# Nanobody side chains at the surface of a DUF503 domain-containing protein

The target was a DUF503 domain-containing protein: MIVAVALFEIHIPYAQSLKDKRMVVRSLRDRLRSRFDVAANEVALQDFHQRARLAVSFIVDGGASADGMLEKLRSFVESNTDATVVGWMSEKLDFDENAGL

The starting nanobody, numbered sequentially rather than by an antibody scheme: QVQLQESGGGLVQPGGSLRLSCIASGRISDDFAMGWFRQVPGKERTFVSGINWDTGSAYYVNSVKGRFTISRDRAKNTVYLQMNSLKPEDTAVYYCAAFDDPRDKLYWGQGTQVTVSS

Folding the sequences together gives this model.
Amino acid sequence: MIVAVALFEIHIPYAQSLKDKRMVVRSLRDRLRSRFDVAANEVALQDFHQRARLAVSFIVDGGASADGMLEKLRSFVESNTDATVVGWMSEKLDFDENAGL
Amino acid sequence: QVQLQESGGGLVQPGGSLRLSCIASGRISDDFAMGWFRQVPGKERTFVSGINWDTGSAYYVNSVKGRFTISRDRAKNTVYLQMNSLKPEDTAVYYCAAFDDPRDKLYWGQGTQVTVSS
């Protein structure tokens, strides 16, 4: 089974305070959780008014399913008009679900 | 607990104007931000404009800047969106949002349809 994570950064040029940013970031986080059933949180740049880093994570059966979900997540975030995506990276961990416990 | 109710949507010709209202019931404190999002069919809900409840400081996405004006009336627990110079691409369901920043909680209205067509 695969544990996958994506880390991405967004730019919110119209935000004038941390509260302004958090309203936009919270909206995106909630939609990621609801639409894709993934864990999602803001993970860095919390002190920046116009930048945020979010991470998403999920578990799937295999590498093809992980790649498919990662592509859907990236496409969703990049098509979002709330903010500009300025960076994206992902990693996959392969874990043997049949290993001895 | 916050409940939001939008009104003021409708059909308008390009170049026309509409004014949306959103009445909040329940507690709105100075720590809140209020705003408008919109959703085009087949697309995701996206941010339009927001206002800091305390300071009245307003912010807008570039595509509506200069055409849309957000305002609030603290006594009536109401936020407004004045939409001028409307374009067909402004056609969407418009949702009022309230963000309780200390509680990290976002509330949504039911939405009001805005249609801009010639």
């Amino acid at each position: 089974m695969i544990v996958a994570v994506a880390l991405f950064e967004i730019h919110i040029p119209y935000a004038q305070s941390l509260k302004d940013k958090r309203m936009v970031v919270r909206s995106l986080r909630d939609r990621l959780r609801s639409r894709f059933d993934v864990a999602a949180n803001e993970v860095a740049l919390q002190d920046f008014h116009q930048r945020a880093r979010l991470a998403v994570s999920f578990i799937v059966d295999g590498g093809a399913s992980a790649d498919g979900m990662l592509e859907k997540l990236r496409s969703f975030v990049e098509s979002n008009t709330d903010a500009t995506v300025v960076g994206w990276m992902s990693e996959k961990l392969d874990f043997d679900e049949n290993a001895g416990l | 607990q916050v409940q939001l109710q939008e009104s003021g949507g409708g059909l308008v010709q390009p170049g026309g104007s509409l004014r949306l209202s959103c009445i909040a019931s329940g507690r709105i404190s100075d720590d809140f931000a209020m705003g408008w999002f919109r959703q085009v069919p087949g697309k995701e809900r996206t941010f339009v404009s927001g206002i800091n409840w305390d300071t009245g400081s307003a912010y807008y996405v570039n595509s509506v800047k200069g055409r849309f004006t957000i305002s609030r009336d603290r006594a009536k627990n109401t936020v407004y969106l004045q939409m001028n110079s409307l374009k067909p691409e402004d056609t969407a369901v418009y949702y009022c949002a309230a963000f309780d920043d200390p509680r990290d909680k976002l509330y949504w209205g039911q939405g009001t349809q805005v249609t801009v067509s010639s």

All structures and binding effects described here came from computation, not from measurement.

## CDR2 and target residues Q16 to D20

The first variant was N52D+S57H. Binder N52 had only grazed target K19, while S57 had hydrogen-bonded to target Q16. Relative to the starting design, the pair was predicted to be beneficial for binding, and it became the running best. D52 lay against K19 and formed a salt bridge with it. H57 rested on Q16 and hydrogen-bonded to target D20, which lost its bond to binder Y59. The new charge pair plausibly helped, although neither change was tested alone.

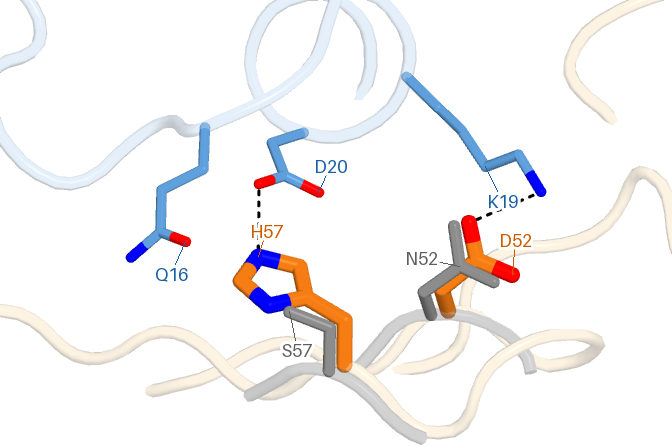
N52D+S57H beside target Q16, K19 and D20, with old side chains gray, new ones orange and target residues blue. Only one of the repeated predictions is pictured each time, with dashes for its possible hydrogen bonds; the description keeps to bonds found in a majority of the models.

D52E+H57L revisited both positions, lengthening the acid paired with target K19 and replacing the histidine that touched target Q16 and D20. This was expected to weaken the complex greatly, and it was dropped. E52 hydrogen-bonded to target S17 but lost the salt bridge and approached the negative D20. L57 still touched Q16 but could not bond to D20. Charge repulsion and lost polar partners probably both contributed.

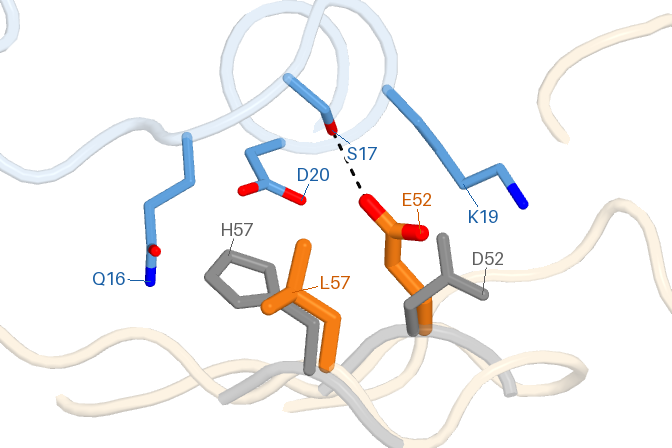
D52E+H57L near target Q16, S17, K19 and D20.

## CDR3 and CDR1 along the target helix

L106F enlarged a CDR3 leucine that lay against target R26 and S27. When it was introduced into the running best, predicted binding improved, and the change was carried forward. F106 kept both contacts and also reached target M23, suggesting that the broad ring covered more of the helix surface.

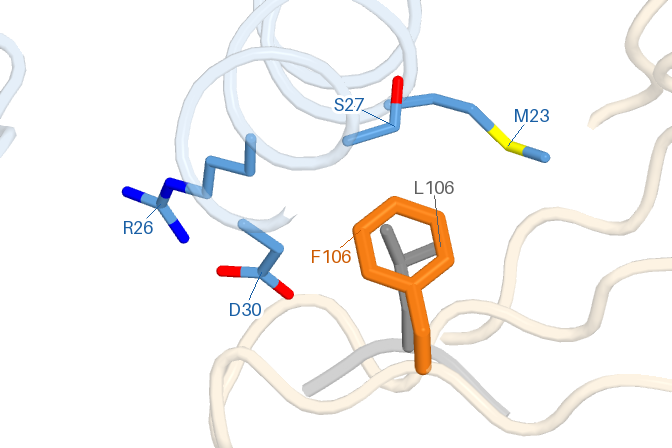
L106F with target M23, R26 and S27.

G35S+F99L changed a CDR1 glycine at the edge of target M23 and a CDR3 phenylalanine that covered target R22, M23 and R26. The double substitution was neutral with respect to computed affinity and was not kept. L99 lost R22, while S35 and binder F47 gained contact with M23, so gains and losses may have balanced.

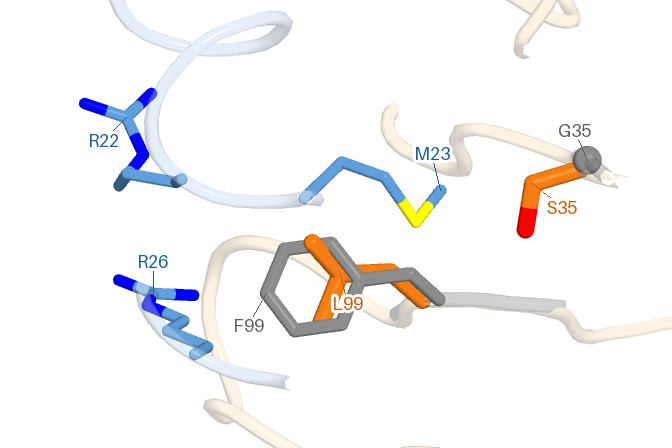
G35S+F99L with target R22, M23 and R26.

D30G removed a binder side chain in CDR1, at a residue whose backbone hydrogen-bonded to target K19. The predicted effect was neither stronger nor weaker binding, so the running best stood. G30 kept the bond, which needed no side chain. Nearby, binder F32 gained a backbone bond to K19 as A33 lost contact with that lysine.

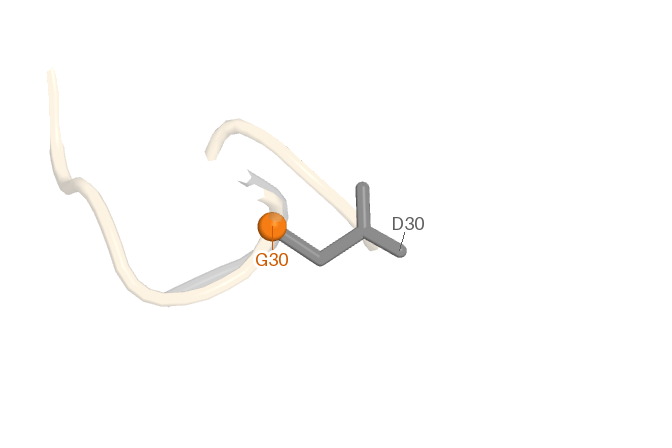
D30G in the binder, with no target residue close enough to be drawn.

A33W put tryptophan in place of a CDR1 alanine that touched target K19. Relative to the running best, it was predicted to be highly detrimental to binding, and alanine stayed. W33 lay against target M23 instead. In the binder framework, F47 gained M23 but lost target V24, and V61 lost target Y14. The bulky indole may have shifted how the whole nanobody sat.

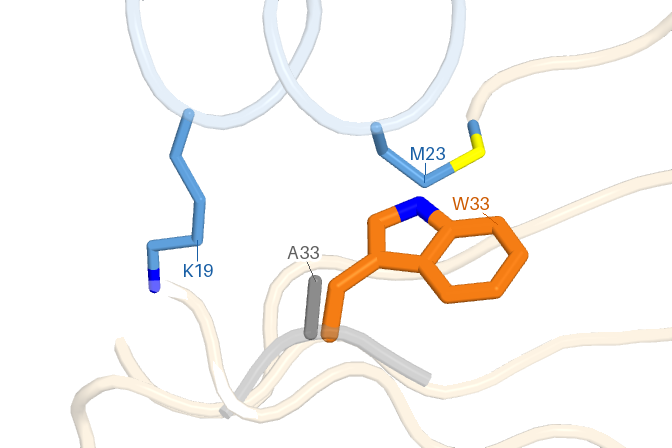
A33W with target K19 and M23.

## Around target D20, R22, R26 and R29

F32H+D101P altered a CDR1 ring that skimmed target K19 and a CDR3 aspartate that touched K19 and formed salt bridges with target R22 and R26. The pair was expected to weaken the complex severely and was discarded. H32 had no stable target contact, P101 merely rested on R22, and binder F99 lost target M23. Losing the salt bridges was a plausible cause, although proline's backbone constraint or the histidine could also have mattered.

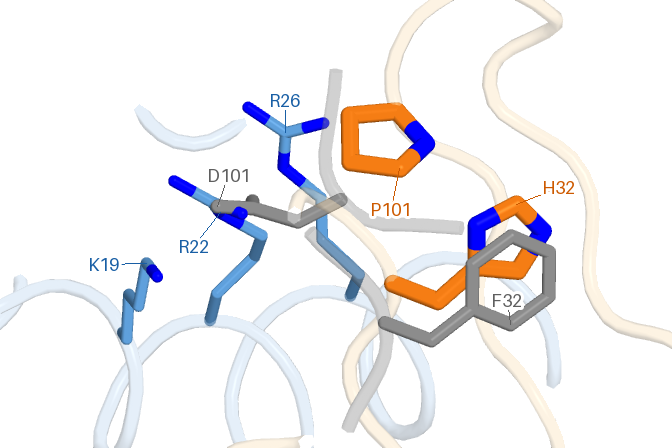
F32H+D101P with target K19, R22 and R26.

Y59R+F106L replaced a CDR2 tyrosine lying against target D20 and restored leucine at the position spanning target M23, R26 and S27. When these changes entered the running best, modelled binding declined sharply, and neither was retained. R59 formed a salt bridge with D20, but binder H57 lost its bond to that residue and binder D52 ended up close to its negative charge. L106 touched the same residues as the ring had. The new salt bridge apparently could not offset a disturbed CDR2 network combined with reversal of an earlier gain.

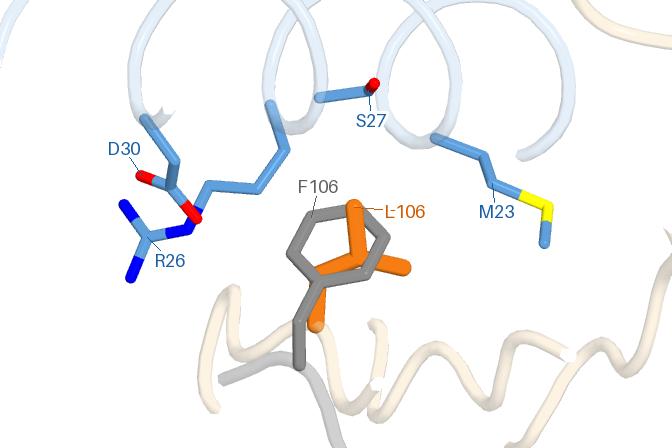
F106L with target M23, R26 and S27.

D104Y exchanged a CDR3 aspartate that lay against target R26 and formed salt bridges with target R26 and R29. The substitution greatly reduced predicted affinity and was rejected. The nanobody could not be placed reliably, so no new contacts could be read. Because this was a single change, it pointed directly to position 104, where a large neutral ring presumably could not replace an acid between arginines.

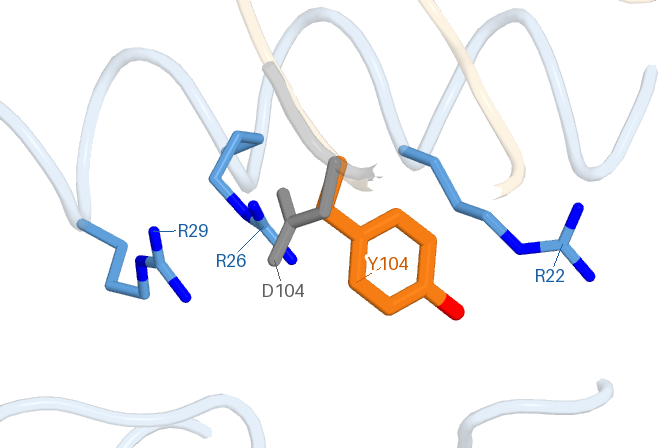
D104Y with target R22, R26 and R29.

## The loops around target K19 and M23

F99Y added a hydroxyl to the binder ring covering target R22, M23 and R26. The expected effect was binding about as strong as before, and F99 remained. Y99 preserved those contacts and hydrogen-bonded to R26, while the backbone of binder F32 bonded to target K19. Such bonds may have gained little because they replaced bonds to water.

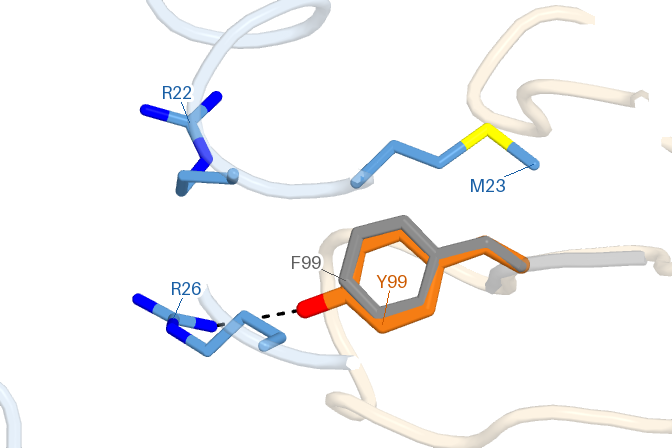
F99Y with target R22, M23 and R26.

F32Y+A33N changed CDR1 neighbors beside target K19, which F32 had brushed and A33 had contacted more fully. The pair was predicted to be neutral relative to the running best and was not adopted. Y32 bonded to K19 through its backbone. N33 bonded to the backbone of K19 and touched both that residue and target M23, while binder D101 lost its K19 contact. Position 33 seemed to accommodate asparagine more readily than tryptophan.

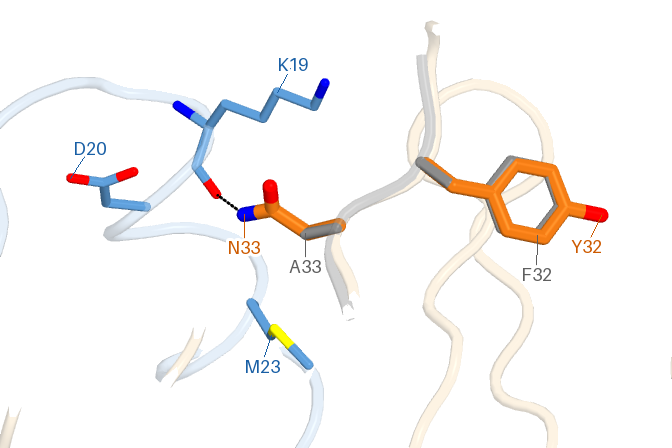
F32Y+A33N with target K19, D20 and M23.

G35T+F99L again changed the binder glycine bordering target M23 and the ring over target R22, M23 and R26. It was expected to weaken the complex markedly and was set aside. No dependable bound arrangement emerged. Since F99L had been tolerated alongside serine at position 35, the extra methyl of threonine was the likely problem, perhaps for lack of room.

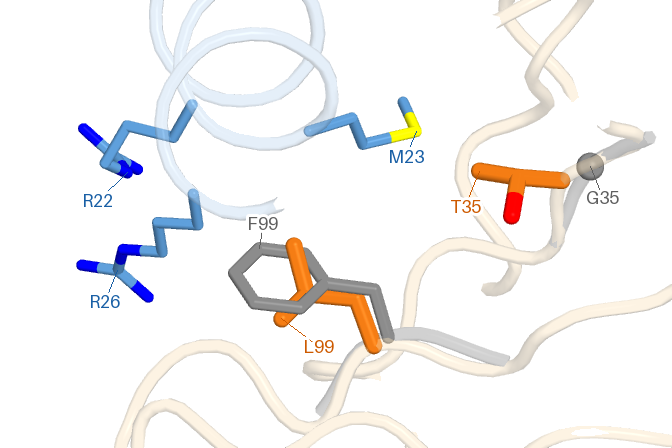
G35T+F99L with target R22, M23 and R26.

F32Y+M34L involved CDR1 residues that made only glancing contact with target K19 and M23, respectively. With both introduced, predicted binding held steady, and the running best was unchanged. Y32 and L34 stayed just as peripheral, which probably explained the lack of effect.

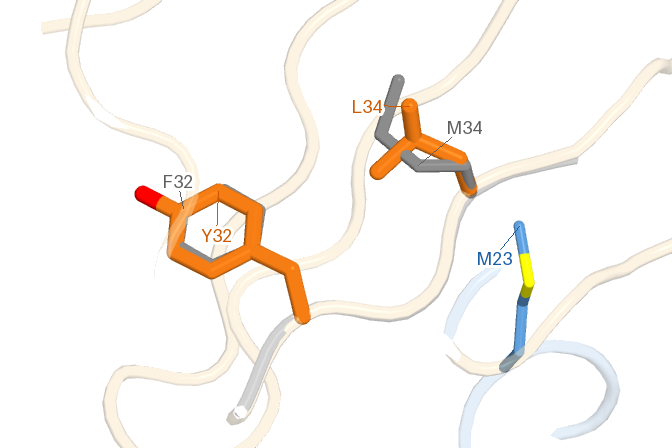
F32Y+M34L with target M23.

H57T+F106N replaced the binder histidine that engaged target Q16 and D20, along with the ring across target M23, R26 and S27. The substitutions strongly reduced computed affinity and were not kept. The complex was too uncertain for contacts to be assigned. Small polar side chains may have failed to cover what the rings had covered, but their separate effects were unresolved.

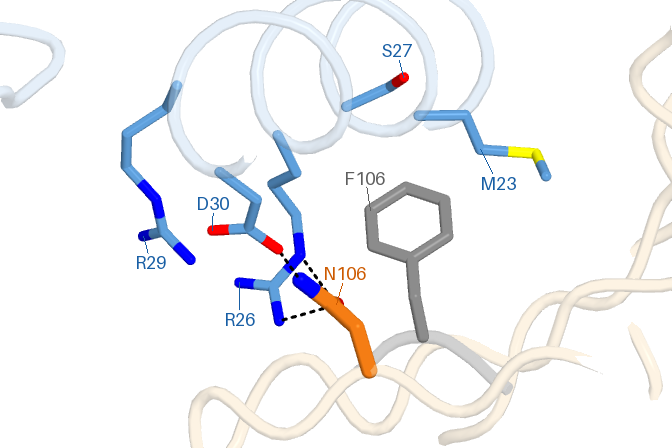
F106N with target M23, R26, S27 and R29.

F32W+F99M changed the binder ring that skimmed target K19 and the one that covered target R22, M23 and R26. The predicted effect was stronger binding, and this variant became the running best. W32 still hardly met K19, and M99 kept R22 and M23 but gave up R26. In the binder framework, F37 and F47 gained M23 and E44 gained target N80, while binder D30, A33 and D52 each lost a contact with K19. Flexible methionine may have let the framework settle closer, but neither change could be credited alone.

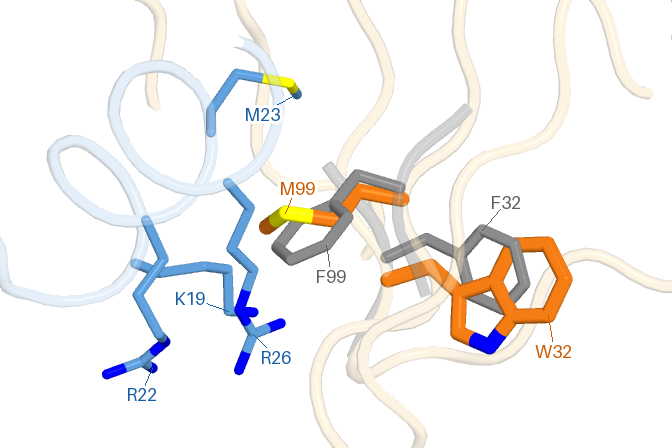
F32W+F99M with target K19, R22, M23 and R26.

G35P+D52E put proline at the binder glycine next to target M23 and lengthened the aspartate paired with target K19. Relative to the running best, this was predicted to be very detrimental to binding, and it was dropped. No trustworthy bound structure was obtained. Proline may have distorted the backbone, and E52 had already appeared in a poor variant, so either could have been responsible.

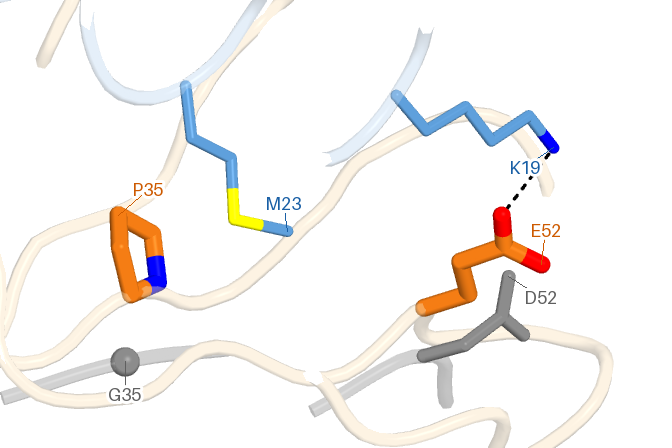
G35P+D52E with target K19 and M23.

M34I changed a CDR1 methionine that scarcely reached target M23. The substitution was neutral with respect to predicted affinity and was not carried forward. I34 remained marginal to the interface, as leucine had, suggesting that this position contributed little directly.

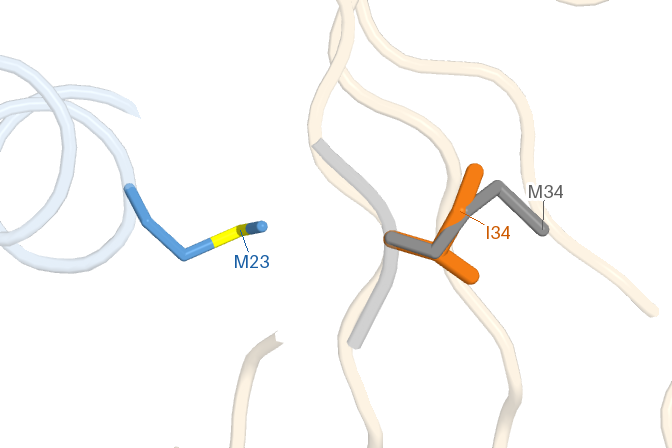
M34I with target M23.

## The whole interface

The overall best design carried F32W+N52D+S57H+F99M+L106F. It was predicted to bind far better than the start, with a confidently modelled interface.

Its sequence: QVQLQESGGGLVQPGGSLRLSCIASGRISDDWAMGWFRQVPGKERTFVSGIDWDTGHAYYVNSVKGRFTISRDRAKNTVYLQMNSLKPEDTAVYYCAAMDDPRDKFYWGQGTQVTVSS

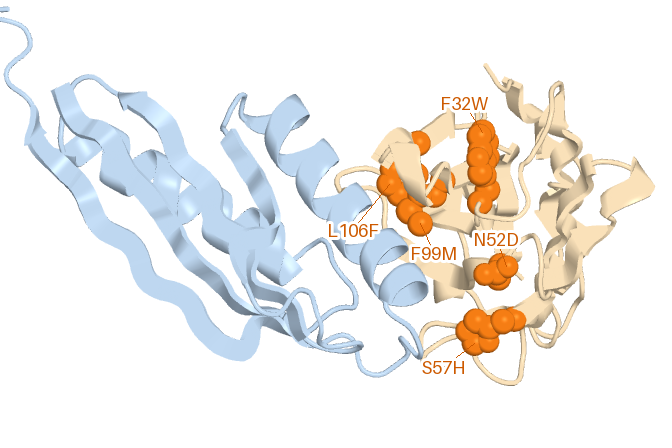
The final complex, with the target pale blue, the binder pale orange and side chains that differ from the start as orange spheres.

The predictions favored short acidic side chains facing the target's basic helix: binder D52 at target K19, D101 at target R22 and R26, and D104 at target R26 and R29. They also favored phenylalanine at binder position 106, across target M23, R26 and S27. Binder H57 and Y59 met target D20, and M99 covered target R22 and M23, although D52 and H57, like W32 and M99, were supported only as a pair. The framework completed the modelled interface, with F37, F47 and V61 providing nonpolar contact around target Y14, M23 and V24, and E44 pairing with target R35.

Binder positions 30 and 34 tolerated the changes tried, and extra hydrogen bonds did not by themselves improve predicted binding. The predictions argued against tryptophan at 33, threonine at 35 and tyrosine in place of the acid at 104. Less directly, because the evidence came from paired changes, they also disfavored proline at 35 or 101, glutamate at 52, arginine at 59, and loss of the rings at 57 and 106.